# Nanobody variants against a DUF86 domain-containing protein

The target was a DUF86 domain-containing protein from Campylobacterales.

Target sequence: MSNSLLCDKLQDILEAIEIVQNRTVSILTPDKFTDSDDGLVLFDSILMRLQTIGETLKSIEKSDSVFFAKFADSDIEGAIKLRDIISHHYADINPAIVFDICKNHLDQLKSKIQTMLNEACR

Starting nanobody, numbered sequentially: QVQLVESGGGLVQAGGSLRLSCAASGSTSRITDMGWYRQAPGKERELVAAISLGTDYTYYADSVKGRFTISRDNAKNTVYLQMNSLKPEDTAVYYCAADLKGSPALYWGQGTQVTVSS

In silico complex, binder last:
């Protein structure tokens, strides 16, 4: 049941986006990621979720290539590229870039994922 | 304890400008960041602009970049939001927020209504 697996993957992405947004709702500037041990734990949790989002999108690209091609755009490709950066350059990631992604780019990605869900999950 | 008082909201025609002010009082030496959120009817509260008082780093939502400018006056513990080229979609209640070192939650003002008519 490829549609069931595709639907589950898209649900997982949507949930990960919502977790990131909820965890960053009270953060005003990227300084919060680095000004305390609690901030560093938060930052690491955000990076893990962003990495998972990109990994799951890559998995969909491999398993459901025709479906993926219908929706591929710069937002989706950027999420996959961010996963590569997190995997290989974790220690050098700029908190300000991550903050901007959380505040300015996740809504667009979330909207795209919801559209994909509506098509794949019936 | 910190209290935040907003002012400067109102009704304005599209293309116009407003300047919001947020004055902080109380234990202001612990404030690390200040910013502006807005909430339109039926929508979630969103961060519009913020400034780090330690580094002067500024953040702007993409929807307001180039039109809004956040600034501060350290002597007065006041943050300003200059809003230019206003659009009907900027209509919202605007809330000042402050983050204090060691505090798990933001401090909030009461909000000021901005209404942009077309």
């Amino acid at each position: 049941m490829s549609n069931s697996l595709l639907c589950d993957k898209l649900q997982d992405i949507l949930e990960a986006i919502e977790i990131v947004q909820n965890r960053t709702v009270s953060i005003l500037t990227p300084d919060k990621f680095t000004d305390s041990d609690d901030g560093l734990v938060l930052f690491d949790s955000i990076l893990m979720r962003l990495q998972t989002i990109g990994e799951t999108l890559k998995s969909i690209e491999k398993s459901d290539s025709v479906f993926f091609a219908k929706f591929a755009d710069s937002d989706i490709e950027g999420a996959i590229k961010l996963r590569d950066i997190i995997s290989h350059h974790y220690a050098d990631i700029n908190p300000a870039i991550v903050f901007d992604i959380c505040k300015n780019h996740l809504d667009q990605l979330k909207s795209k994922i919801q559209t994909m869900l509506n098509e794949a999950c019936r | 304890q910190v209290q935040l008082v907003e002012s400067g909201g109102g009704l304005v025609q599209a293309g116009g400008s407003l300047r919001l002010s947020c004055a902080a009082s109380g234990s202001t030496s612990r404030i690390t960041d200040m910013g502006w959120y807005r909430q339109a009817p039926g929508k979630e509260r969103e961060l519009v602009a913020a400034i780090s008082l330690g580094t002067d780093y500024t953040y702007y939502a993409d929807s307001v970049k180039g039109r809004f400018t956040i600034s501060r006056d350290n002597a007065k513990n006041t943050v300003y939001l200059q809003m230019n080229s206003l659009k009907p979609e900027d209509t919202a209640v605007y809330y000042c927020a402050a983050d204090l070192k060691g505090s798990p939650a933001l401090y909030w003002g009461q909000g000021t209504q901005v209404t942009v008519s077309s």

All structures and effects on binding were computed rather than measured.

## G to D at position 35

The first template was the starting nanobody, whose G35, in CDR1, only grazed target L28. Changing it to D was computed to be unfavorable. No reliable pose emerged, perhaps because a carboxylate sat poorly beside that leucine.

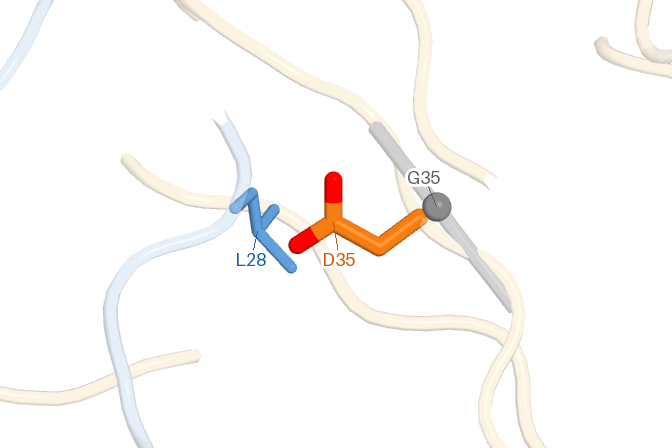
G to D at position 35 near target L28, overlaid on the template's pose, with the old side chain gray, the new one orange and the target blue. Only one of the repeated predictions is pictured each time, with dashes for its possible hydrogen bonds; a bond that most other predictions lack is treated as absent in the text.

## Y to N at position 59

In CDR2, Y59 lay against target F99, K103 and N104, hydrogen bonding to the last. Its replacement by N was predicted to be deleterious, and the binder could not be placed confidently. A small amide probably could not cover the ring's footprint.

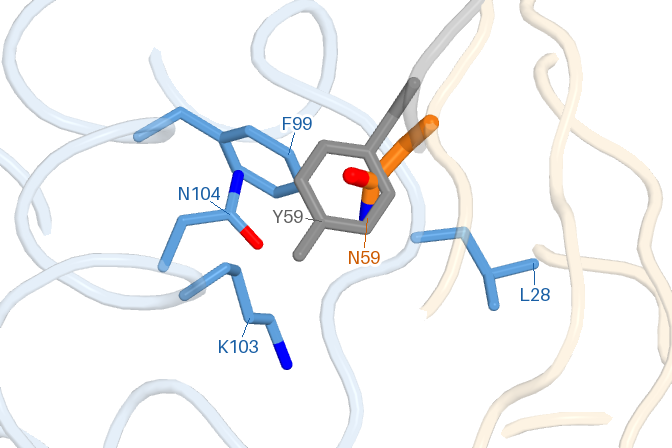
Y to N at position 59, with target L28, F99, K103 and N104.

## Y to M at position 57

Nearby, Y57 rested on target T29 and P30. Methionine here was computed to be unfavorable, leaving the pose uncertain. A flexible chain may be a poor substitute for a flat ring against proline.

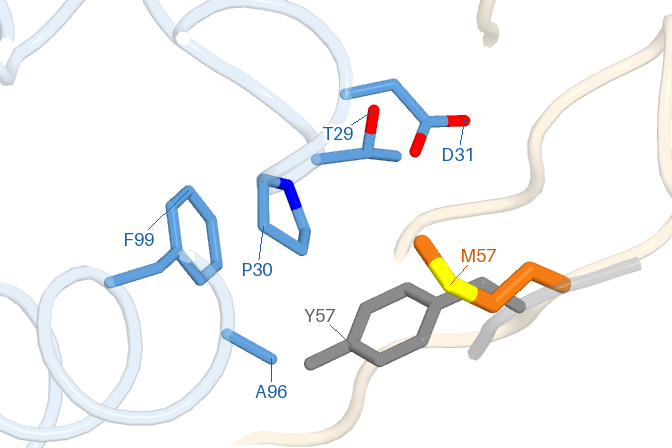
Y to M at position 57, with target T29, P30, D31 and F99.

## D to K at position 33

D33 of CDR1 touched target L28 and T29 and hydrogen bonded to T29, close to the like charge of target D31. Reversing its charge was predicted to be deleterious. No dependable pose remained; the short side chain's fit to T29 probably mattered more than relieving repulsion.

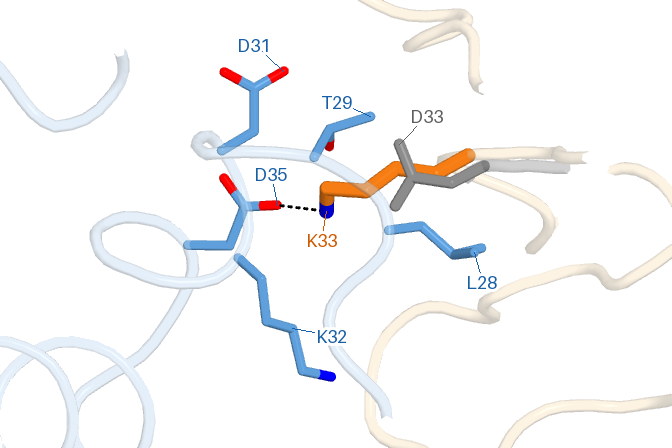
D to K at position 33, with target L28, T29, D31 and K32.

## P to L at position 104

P104, in CDR3, had no persistent contact with the target. The change to L was predicted to be beneficial, and this variant became the template. L104 packed against target D38, and the backbones of binder L100 and S103 gained hydrogen bonds to target K32, while binder S52 lost its bond to target D31. Removing proline may have let the loop settle closer.

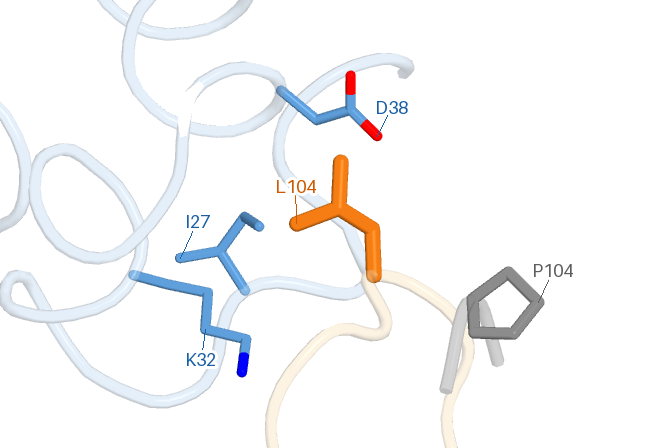
P to L at position 104, with target I27, K32 and D38.

## A to R at position 50

A50 of CDR2 sat against target L28. Arginine in its place was computed to be strongly unfavorable and gave no credible pose. This close nonpolar contact probably had no room for a long, charged side chain.

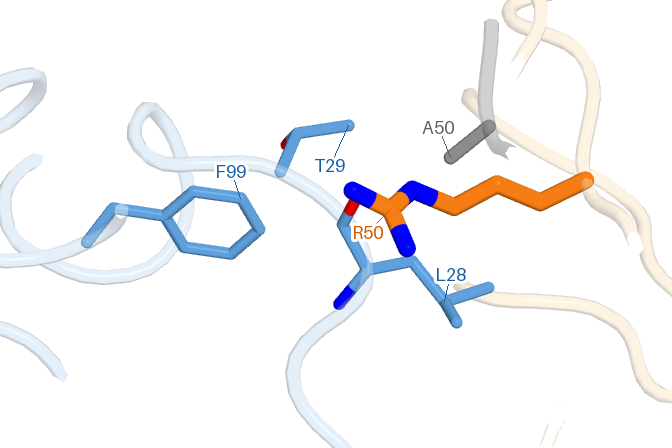
A to R at position 50, with target L28, T29 and F99.

## Y to L at position 59 and L to W at position 104

Y59 contacted target F99, K103 and N104, while L104 leaned on target D38. Changing both was predicted to be highly deleterious, with the pose unresolved. The missing ring at 59, the added bulk at 104, or both could have been responsible.

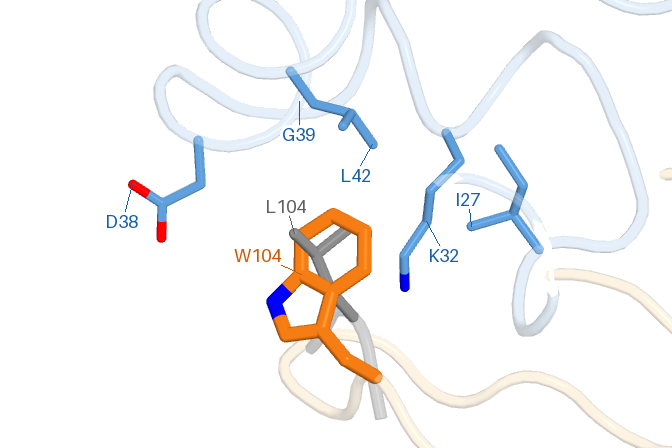
L to W at position 104, with target K32, D38, G39 and L42.

## D to S at position 99 and L to R at position 104

In CDR3, D99 touched target L28 and formed a salt bridge with target K32; L104 met target D38. The pair of changes was predicted to be neutral, so the template stayed. S99 hydrogen bonded to K32, while R104 made a salt bridge with D38, packing with target L42 and a backbone bond to target S26. Binder T32, S52 and T55 also gained hydrogen bonds. These gains may have offset the lost salt bridge.

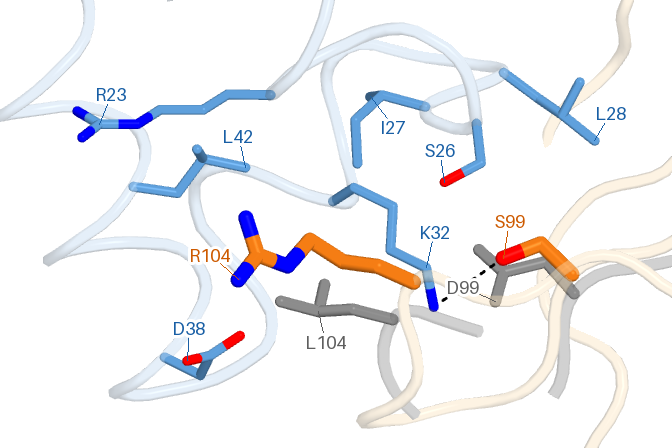
L to R at position 104 and D to S at position 99, with target S26, K32, D38 and L42.

## S to D at position 103

Binder S103 held target K32 through a backbone hydrogen bond. Aspartate here was computed to be unfavorable. The bond survived and no salt bridge appeared, so the contacts left the loss unexplained.

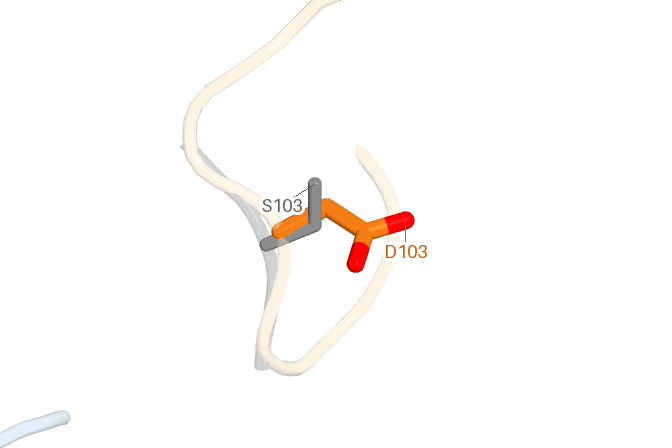
S to D at position 103, with no target residue near enough to draw.

## Y to W at position 59

Y59 still packed on target F99 and K103 and hydrogen bonded to target N104. Enlarging it to W was computed to be favorable, and the change was carried forward. W59 covered all three residues and hydrogen bonded to target D100. Binder Y60 gained a backbone bond to N104, and binder S52 regained target D31. The broader ring probably filled this patch better while still offering a hydrogen bond donor.

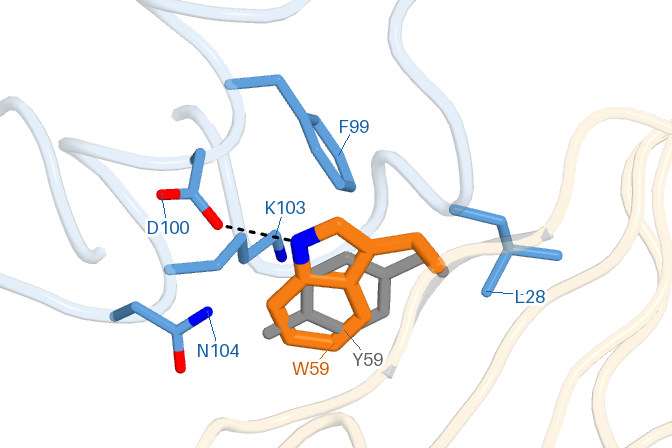
Y to W at position 59, with target F99, D100, K103 and N104.

## D to N at position 33 and L to H at position 106

D33 bonded to target T29 near target D31, and L106 of CDR3 lay on target S26 and L28. Together, the changes were predicted to be neutral and were not kept. N33 preserved the T29 bond and added one to D31, whereas H106 lost L28. With other contacts also shifting, gains and losses may have cancelled.

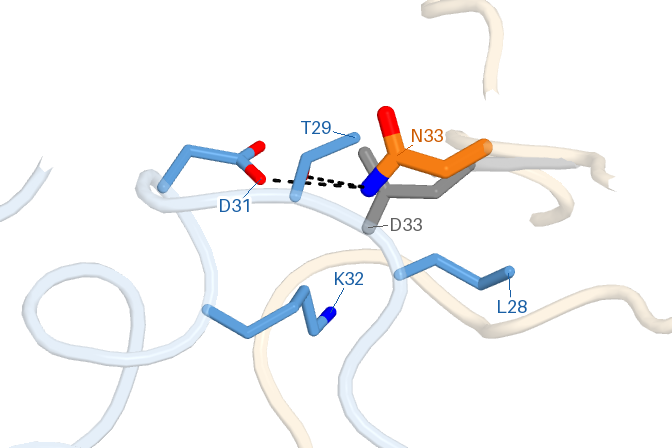
D to N at position 33, with target L28, T29, D31 and K32.

## A to I at position 97 and L to F at position 100

In CDR3, A97 scarcely reached target L28, and the backbone of L100 bonded to target K32. Enlarging both was computed to be unfavorable. F100 kept the bond and I97 packed on L28, but binder Y37 lost L28 and binder L104 lost its packing on K32. Crowding was plausible, though neither change was tested alone.

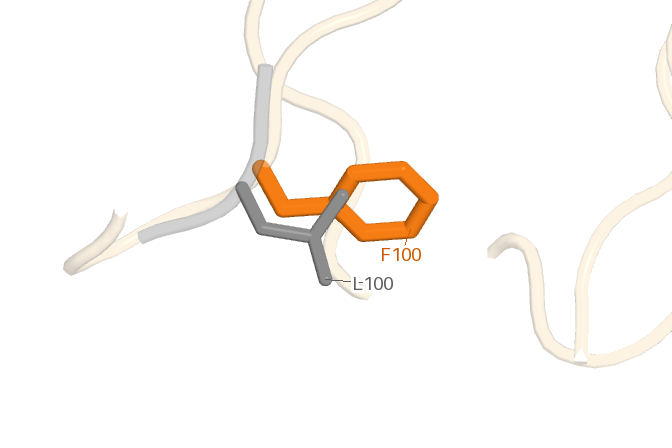
L to F at position 100, with no target residue within drawing range.

## G to A at position 35

This variant added a methyl group to G35, which lay just within reach of target L28. The prediction was strongly deleterious. A35 packed on L28, but framework L47 of the binder no longer did. Taken with the aspartate variant, this suggested that glycine left space the target's leucine needed.

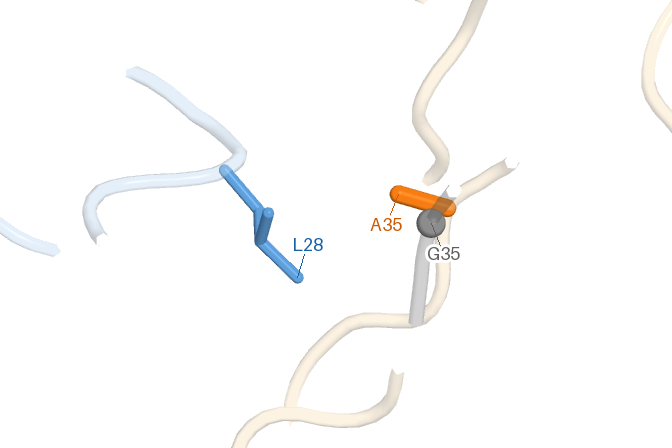
G to A at position 35, with target L28.

## T to Y at position 32

Binder T32, in CDR1, only brushed target K32. Tyrosine was predicted to be neutral, leaving the template unchanged. Y32 packed on target D31 and hydrogen bonded to K32, but binder L100 lost its backbone bond to that lysine, possibly an even trade.

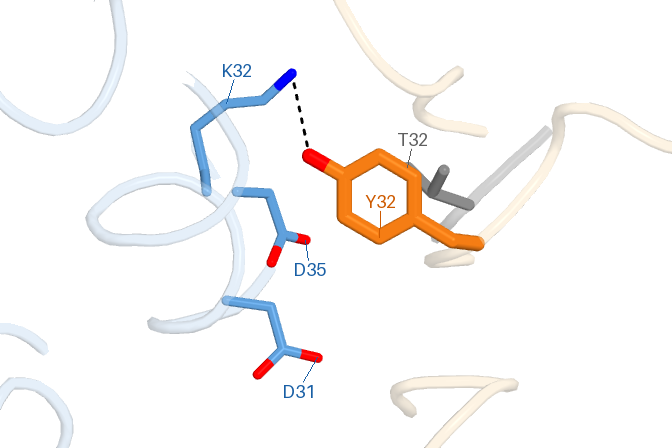
T to Y at position 32, with target D31, K32 and D35.

## D to Y at position 33

The template's D33 remained against target L28 and T29, bonded to the latter. Tyrosine here was computed to be very unfavorable. No trustworthy pose was found; like lysine, the ring was probably too large for a site that suited short polar residues.

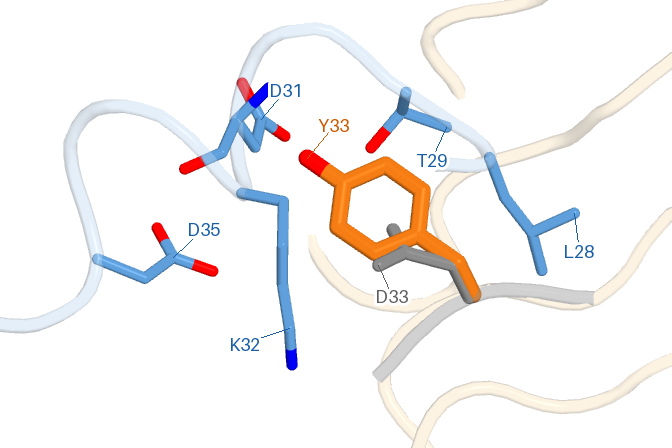
D to Y at position 33, overlaid on the template's pose, with target L28, T29, D31 and K32.

## T to I at position 55

T55 of CDR2 hydrogen bonded to target D31. The change to I was predicted to be neutral and was set aside. I55 hardly touched D31, and binder S52 also lost its bond there, suggesting that these bonds contributed little.

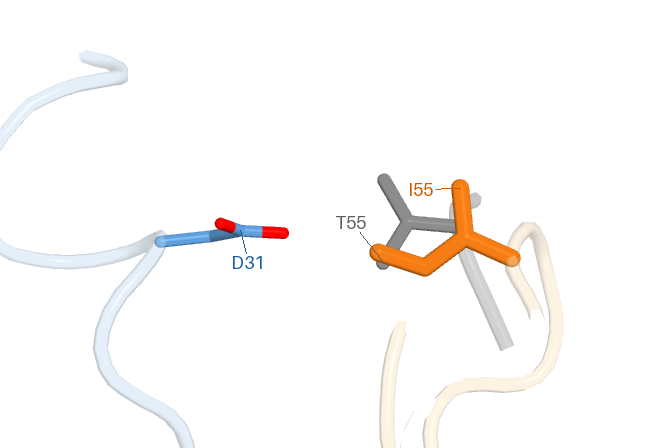
T to I at position 55, with target D31.

## T to A at position 32 and T to S at position 55

T32 skimmed target K32, and T55 bonded to target D31. Trimming both was predicted to be beneficial, making this the new template. A32 still barely met K32, and binder S55 and S52 had no bond to D31. However, the backbone of binder G102 now bonded to target D35, and binder L104 reached target G39. CDR3 may have seated better, but neither change could be credited alone.

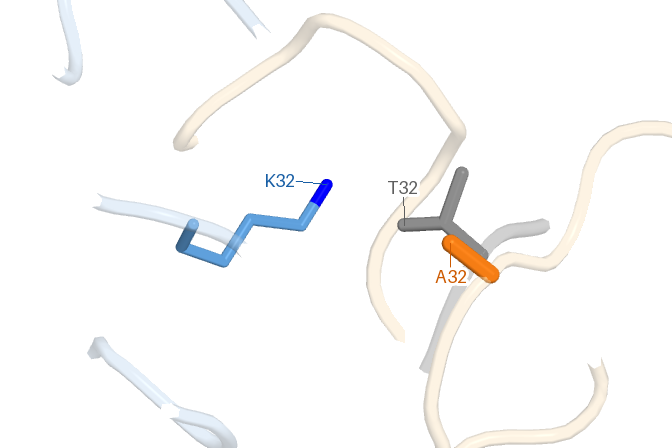
T to A at position 32, with target K32.

## L to V at position 100

L100 engaged target K32 through its backbone. Valine was computed to be neutral and was not adopted. V100 kept that bond, as expected of a main-chain contact, although binder G102 lost its bond to target D35.

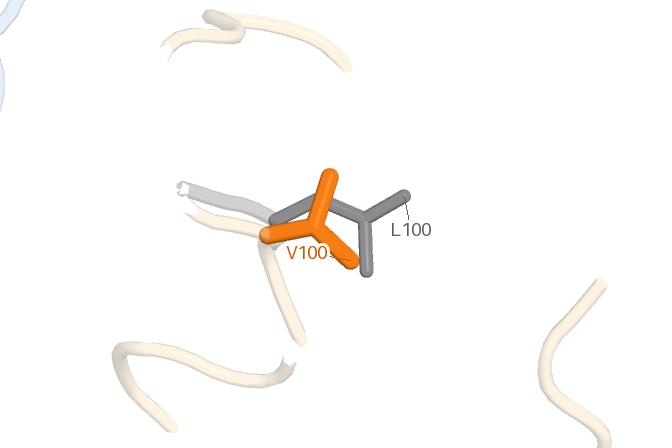
L to V at position 100, with no target residue close enough to show.

## D to Q at position 33 and Y to F at position 57

D33 touched target L28 and bonded to target T29, while Y57 covered T29 and target P30. This combination was predicted to be deleterious. Both new residues kept their packing, but Q33 lacked the T29 bond, and binder G102 and L104 lost target D35 and G39, respectively. Glutamine may have been too long, although the missing hydroxyl at 57 could also have mattered.

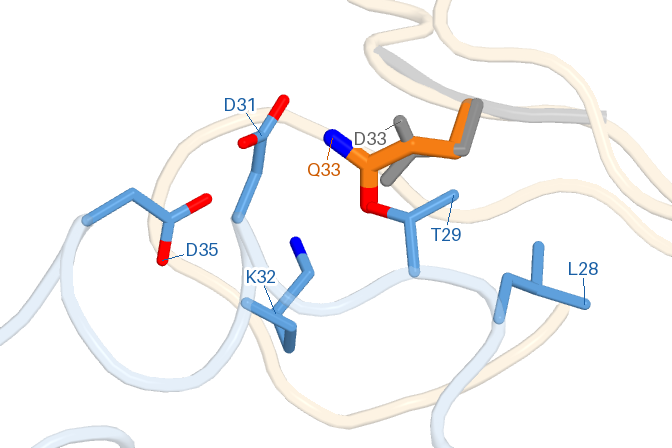
D to Q at position 33, with target L28, T29, D31 and K32.

## The final design

The best design carried T to A at position 32, T to S at position 55, Y to W at position 59 and P to L at position 104. Its modelled interface was confident, and it was computed to be far more favorable than the start.

Final sequence: QVQLVESGGGLVQAGGSLRLSCAASGSTSRIADMGWYRQAPGKERELVAAISLGSDYTWYADSVKGRFTISRDNAKNTVYLQMNSLKPEDTAVYYCAADLKGSLALYWGQGTQVTVSS

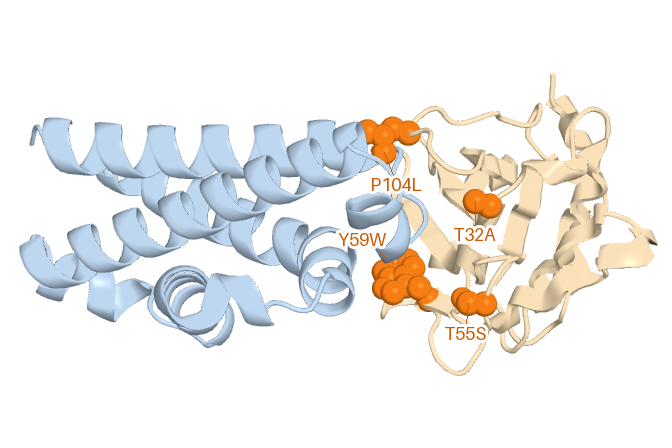
The final complex, with the target pale blue, the binder pale orange and the changed side chains as orange spheres.

## What the predictions favored

Target L28 was central, surrounded by binder D33, Y37, L47, A50, D99 and L106. The predictions favored leaving it room, with glycine at 35 and alanine at 50. They also favored a short polar residue at 33 that bonded to target T29, tyrosine at 57 over target P30, and a large aromatic at 59, best as tryptophan, across target F99, D100, K103 and N104.

In CDR3, the preferred arrangement held target K32 with the D99 salt bridge and backbone bonds from 100 and 103, and placed leucine rather than proline at 104, against target D38 and G39. Small residues at 32 and 55 were favored as a pair, and bonds to target D31 appeared dispensable. The predictions argued against added bulk or charge around target L28, long or bulky side chains at 33, aspartate at 103, and giving up the rings at 57 and 59.